Side-chain preferences of a minibinder against a Polyangium STAS/SEC14 domain-containing protein

The site on this target, a STAS/SEC14 domain-containing protein from Polyangium, posed a mixed chemical problem. Its largely helical surface combined aromatic, aliphatic and methionine side chains with several arginines, so a binder had to cover nonpolar groups while accommodating positive charge beside them.

Target sequence: MQTRTTYGVSEMIIEPPDTVVIKPRGDFDGAIAAAMMEALVTWARDRPFVLLRMDLTYVGAISPAARHALTSNGHRLPPRALAIHGGSFTVRVLSQMMDRASWLRGSRNRWVWHAPDEATARAWLDEKRKVLAAGVRPAER

Starting binder sequence: KKKKKIKIKSDDESFKDELNLTLDELEDIIKKLKKMGDKYGDDEYKKTLKTAEDFYKELLKELKKK

Predicted structure:
């Protein structure tokens, strides 16, 4: 059963058993980002792995505080695959920089891929589920 | 006593090496944006460059704070 939670105009959708879809929308501020990150961390606790799909189609500006919340909490999450899709040119460049900032801040047990669309993102996550279920974990660099 | 300081120093050296590599990668993104902005002259590339530079400055400030 899918669970959808709204944070302002942004959404977080749990797709059982192992997947969360994160949809920042509009001007994405630090309080909203922090609330969504805490919910993600709570949901992911004690799971052997998770799958994340970040849909940036409708996000506008991502504030410095939101960038910090999104990049500073990855060490609290289990091994995972993160597929990112959508977003303006500016947002896509920023997300690549955030990948590096996340690594600096301790988020290293993950695969990240900037997919061309939702369907491709889903297919990639399905393949990573097989790898993760077999006990293979992301390389730490 | 120096044992904890020695361990902290070793961790700092490894972190600094990884940090320098990561900063180089971030600077490469900015350099590519500058080339694209020069080539295309588009306000979107200029806006993106400003955002990227501001983010990079944020990261540097955070790292200097320790």
């Amino acid at each position: 059963m899918q669970t959808r939670t709204t944070y302002g105009v942004s959404e977080m959708i749990i797709e059982p058993p192992d997947t969360v879809v994160i949809k920042p929308r509009g001007d994405f501020d630090g309080a909203i980002a922090a609330a969504m990150m805490e919910a993600l961390v709570t949901w992911a606790r004690d799971r052997p792995f998770v799958l994340l799909r970040m849909d940036l189609t409708y996000v506008g500006a991502i504030s410095p505080a939101a960038r910090h919340a999104l990049t500073s909490n990855g060490h609290r999450l289990p091994p995972r695959a993160l597929a990112i899709h959508g977003g303006s040119f500016t947002v896509r460049v920023l997300s690549q920089m955030m990948d590096r900032a996340s690594w600096l801040r301790g988020s290293r047990n993950r695969w990240v891929w900037h997919a061309p669309d939702e369907a491709t993102a889903r297919a990639w996550l399905d393949e990573k589920r097989k790898v993760l279920a077999a006990g293979v974990r992301p390389a730490e660099r | 006593k120096k044992k904890k300081k020695i361990k902290i120093k070793s961790d700092d050296e490894s972190f600094k090496d990884e940090l320098n590599l990561t900063l180089d990668e971030l600077e490469d993104i900015i350099k590519k944006l500058k080339k694209m902005g020069d080539k295309y002259g588009d306000d979107e590339y200029k806006k993106t460059l400003k955002t990227a530079e501001d983010f990079y400055k944020e990261l540097l400030k955070e790292l200097k704070k320790k």

The 66-residue minibinder met the site with two helices. Helix 1 ran from target W103 and L104 past M97 to F89, and helix 2 ran back from F89 toward A101 and R105. Each step mutated the baseline, meaning the best design up to that point. All structures and effects described here came from computational prediction, and none was measured.

Step 1, E to T at position 58, was predicted to boost binding. On helix 2, E58 had formed a salt bridge with target R67, whereas T58 made no lasting contact. Elsewhere, binder E25 gained a salt bridge with target R141, so the benefit may have been indirect. The mutation was carried forward.

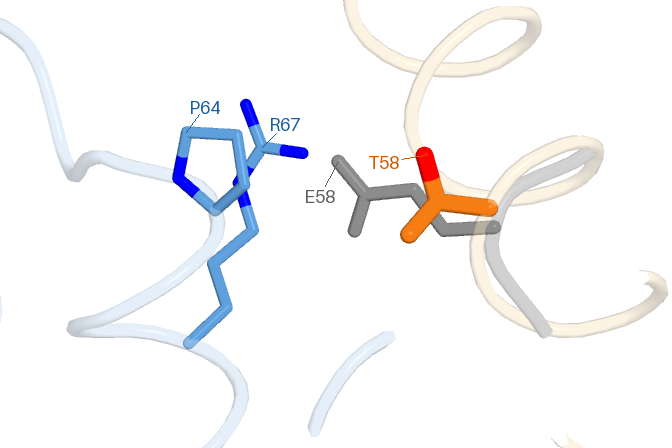
E to T at position 58, with the old side chain in gray, the new one in orange, and target P64 and R67 in blue. Dashes in these pictures mark polar contacts in a single prediction; only those that persist from model to model count as bonds in the text.

In step 2, T to I at position 22 greatly decreased predicted affinity. From helix 1, T22 had rested against target R100 and L104, but with isoleucine the binder could not be placed reliably. The larger side chain may have crowded this spot, or the hydroxyl may have been needed. The baseline kept T22.

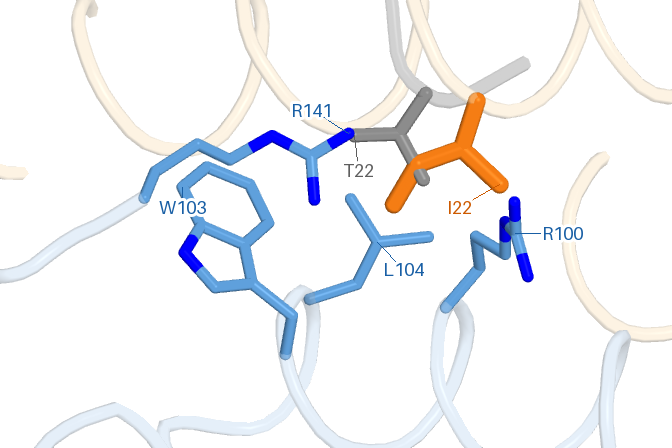
T to I at position 22, overlaid on the earlier pose beside target R100, W103, L104 and R141.

Step 3 changed E to Q at position 44 and gave a far poorer predicted binder. E44, on helix 2, had lain against target F89, and the variant had no dependable bound arrangement. Because glutamine is nearly the same size, the lost charge was a plausible cause, although the contact with F89 did not explain it. E44 was retained.

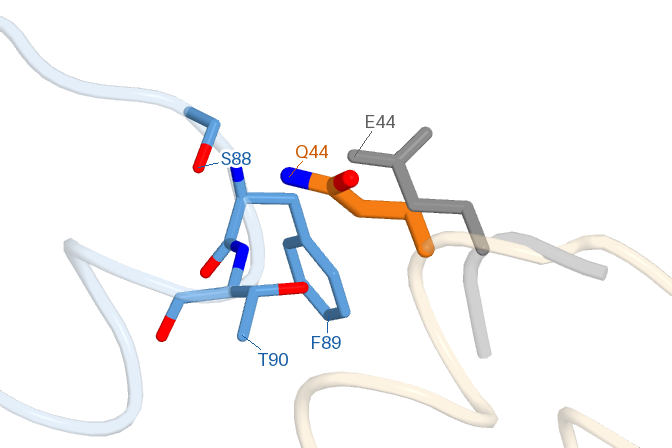
E to Q at position 44, superimposed on the earlier pose near target S88, F89 and T90.

For step 4, L to Q at position 19, the predicted effect was large and positive. The helix 1 leucine had only grazed target W103 and L104. Glutamine settled against L104, and binder F15 gained contact with target R108. This position may have suited a side chain whose methylene groups could touch the target while its polar tip stayed in water. The variant became the baseline.

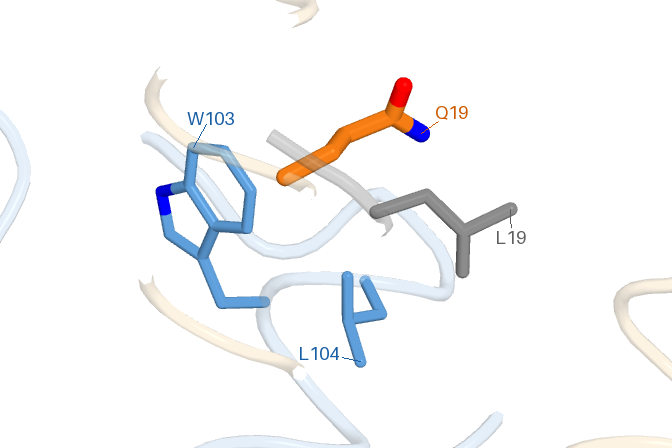
L to Q at position 19, with target W103 and L104.

Step 5, E to K at position 18, left predicted affinity about the same and was not adopted. Both side chains leaned on target W103 from helix 1. The tolerance of a charge reversal suggested that this contact relied on the hydrocarbon stem common to both.

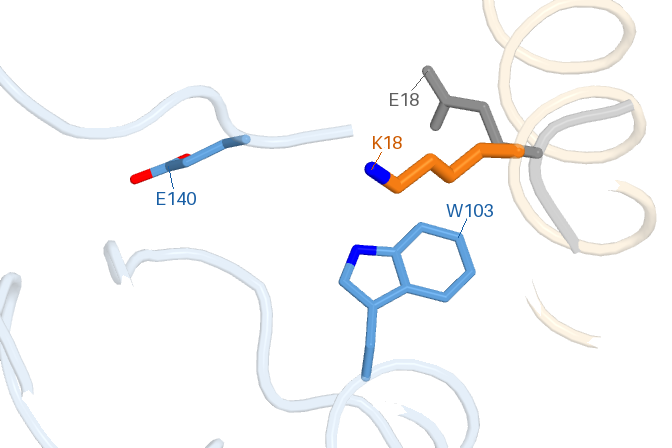
E to K at position 18, with target W103 and E140.

The mutation in step 6, L to I at position 59, had essentially no predicted effect. Either isomer on helix 2 contacted target A101. Binder I29 and M36 picked up target Q96 and F89, respectively, while binder I30 and F55 lost target M97 and L94. These shifts may have balanced out or mattered little, and L59 stayed.

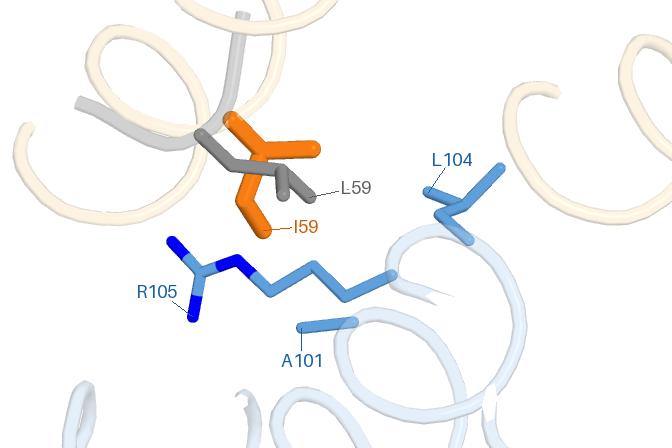
L to I at position 59, with target A101, L104 and R105.

Step 7 changed E to A at position 62 and produced a comparable predicted binder. E62, on helix 2, had made a hydrogen bond to target H68 and a salt bridge with R105, whereas alanine only brushed R105. Those polar interactions apparently added little, as is common where water competes for them. The baseline was unchanged.

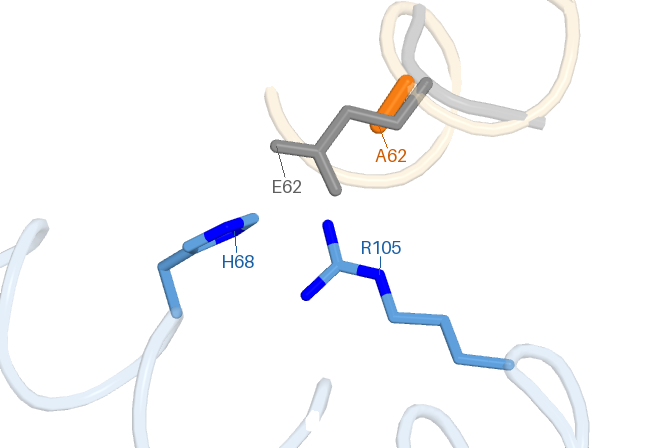
E to A at position 62, with target H68 and R105.

Step 8 combined A to L at position 52 with L to I at position 59, and was predicted to diminish binding severely. Binder A52 had sat against target M97 and L59 against A101, but no convincing complex emerged for the variant. Since the mutation at 59 had been neutral alone, the likely cause was a leucine too bulky for the space beside M97. Neither mutation was kept.

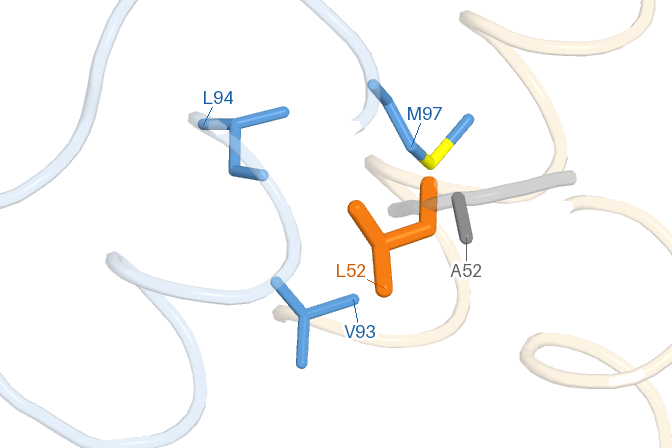
A to L at position 52, with target V93, L94 and M97.

In step 9, Q to K at position 19 made no appreciable difference to predicted binding. Lysine preserved the contact with target L104, consistent with the idea that a flexible stem and a polar end suited this position better than leucine. Q19 remained in the baseline.

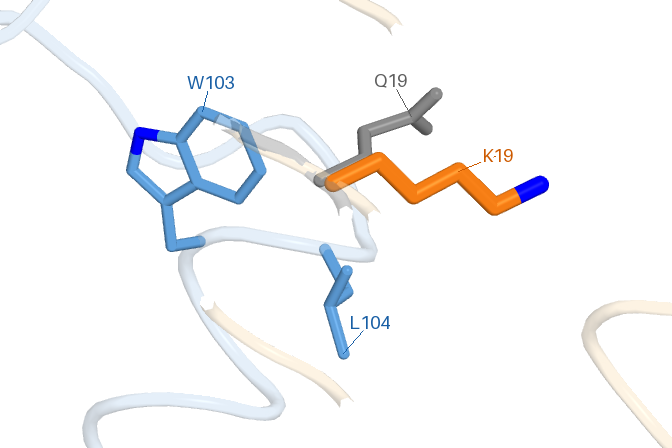
Q to K at position 19, with target W103 and L104.

Step 10, I to L at position 29, decreased predicted affinity and was discarded. Both residues reached target M97 from helix 1, but binder I30 lost its contact with M97, and binder F55 with target L94. The same losses had occurred without penalty in step 6, though alongside gains, so the contacts did not fully explain the result.

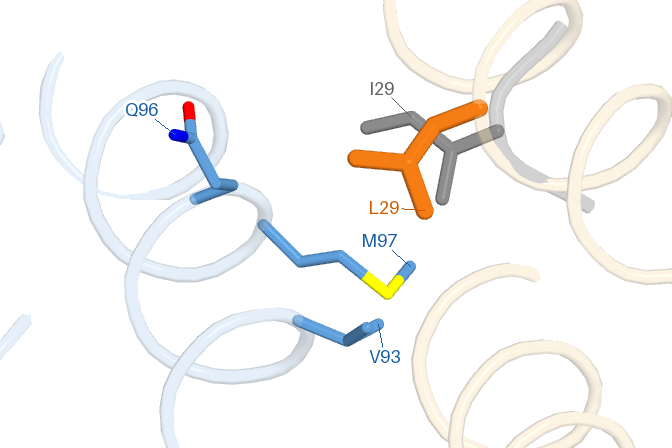
I to L at position 29, with target V93, Q96 and M97.

Step 11 paired E to Q at position 25 with F to I at position 55, and the predicted effect was strongly negative. Binder E25 had formed a salt bridge with target R100, while F55 on helix 2 had spanned target R67, L94, M97, M98 and A101. The variant's position on the target was uncertain, and it was dropped. Losing the charge, the broad aromatic ring or both could have been responsible, as neither mutation was tried alone.

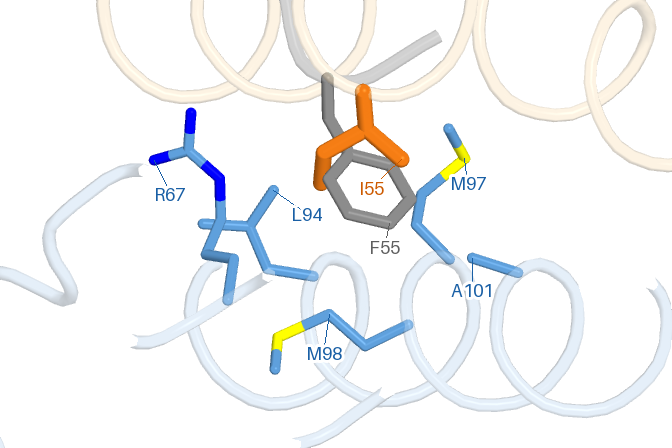
F to I at position 55, with target R67, L94, M97, M98 and A101.

With T to F at position 51, step 12 yielded a much poorer predicted binder. The helix 2 threonine had touched target L94. Phenylalanine reached both L94 and T90, and binder L59 gained contact with target L104. These added contacts did not account for the decline, although fitting the ring may have strained the neighboring packing. T51 was kept.

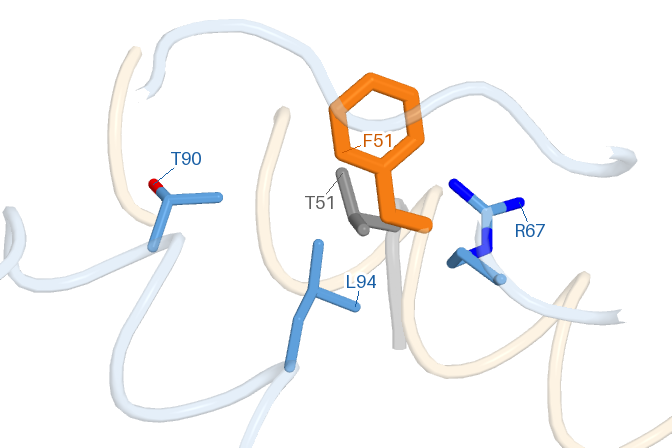
T to F at position 51, with target R67, T90 and L94.

Step 13 introduced F to L at position 15 and E to D at position 62, and predicted affinity increased. On helix 1, L15 kept the contact with target W103 but gave up R108. The shorter D62 held the salt bridge with target R105 without the hydrogen bond to H68, and binder E18 gained contact with target R141. Smaller side chains may have let this end of the binder seat better, but neither mutation could be credited separately. Both entered the baseline.

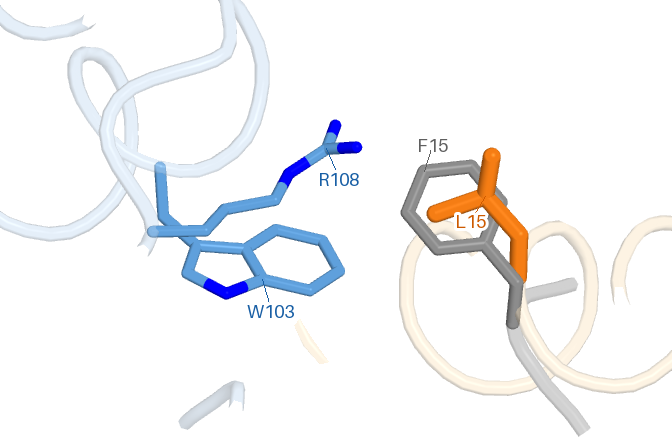
F to L at position 15, with target W103 and R108.

In step 14, I to F at position 8 had a neutral predicted effect. This loop residue had made no persistent contact, and phenylalanine reached target L104. An extra contact from outside the helices seemed to offer little, and it was not carried forward.

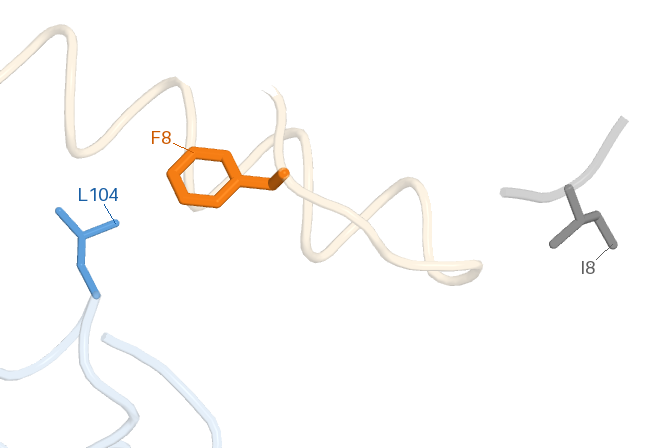
I to F at position 8 beside target L104, with the old binder overlaid on the new pose.

Step 15, L to K at position 21, left predicted binding roughly level. Neither residue engaged the target steadily, which suggested that this helix 1 position faced solvent. Binder E18 lost its contact with target R141 at no evident cost. The baseline kept L21.

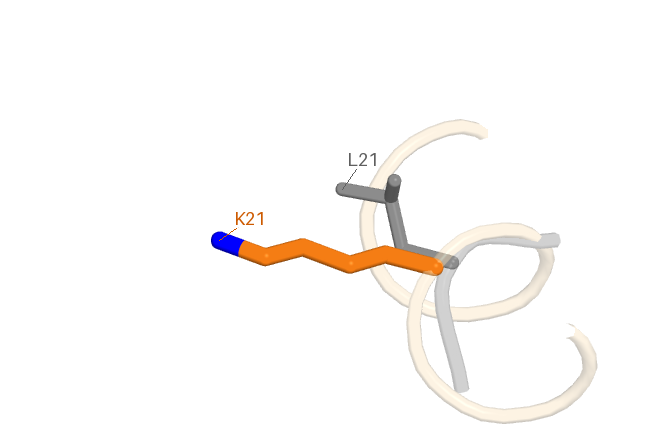
L to K at position 21, with no target residue near enough to be drawn.

Step 16 combined Q to E at position 19 with L to V at position 26, and was predicted to diminish binding. E19 touched target W103 and L104, as Q19 did in this baseline. On helix 1, V26 kept the contact with target R100 but no longer reached M97, while binder I29 gained target Q96. Reduced coverage of M97 was a plausible cause, though the new charge at 19 could not be excluded. The pair was not adopted.

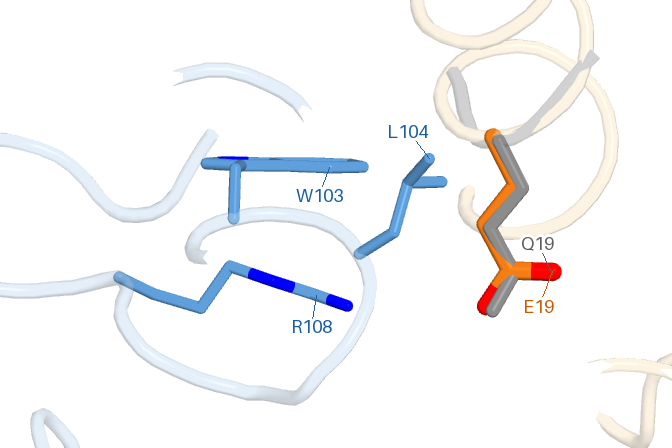
Q to E at position 19, with target W103, L104 and R108.

The best design overall came from step 13. It carried F to L at position 15, L to Q at position 19, E to T at position 58 and E to D at position 62. It was a far better predicted binder than the starting design, and its interface was modelled with confidence.

Final binder sequence: KKKKKIKIKSDDESLKDEQNLTLDELEDIIKKLKKMGDKYGDDEYKKTLKTAEDFYKTLLKDLKKK

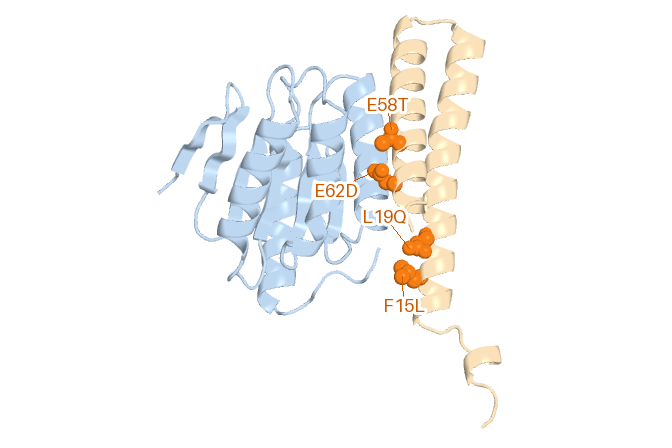
The final complex, with the target in pale blue, the binder in pale orange and the side chains that differ from the start as orange spheres.

Taken together, the predictions favored a closely fitted nonpolar center. Binder L26, I29, I30, a small A52 and an aromatic F55 surrounded target M97, while binder L33, Y45 and T48 covered target F89. Around this center they favored threonine at 22 and 51, glutamate at 44, glutamine or lysine over leucine at 19, and threonine over glutamate at 58. Leucine at 15 and aspartate at 62 were favored as a pair. Acidic residues at 25 and 62 met target arginines, although the charge at 62 appeared dispensable, and positions 8, 18, 21 and 59 tolerated the single mutations tried. The changes to avoid were added bulk at 22, 51 and probably 52, leucine at 29, glutamine at 44, and the paired mutations that shrank L26 or F55.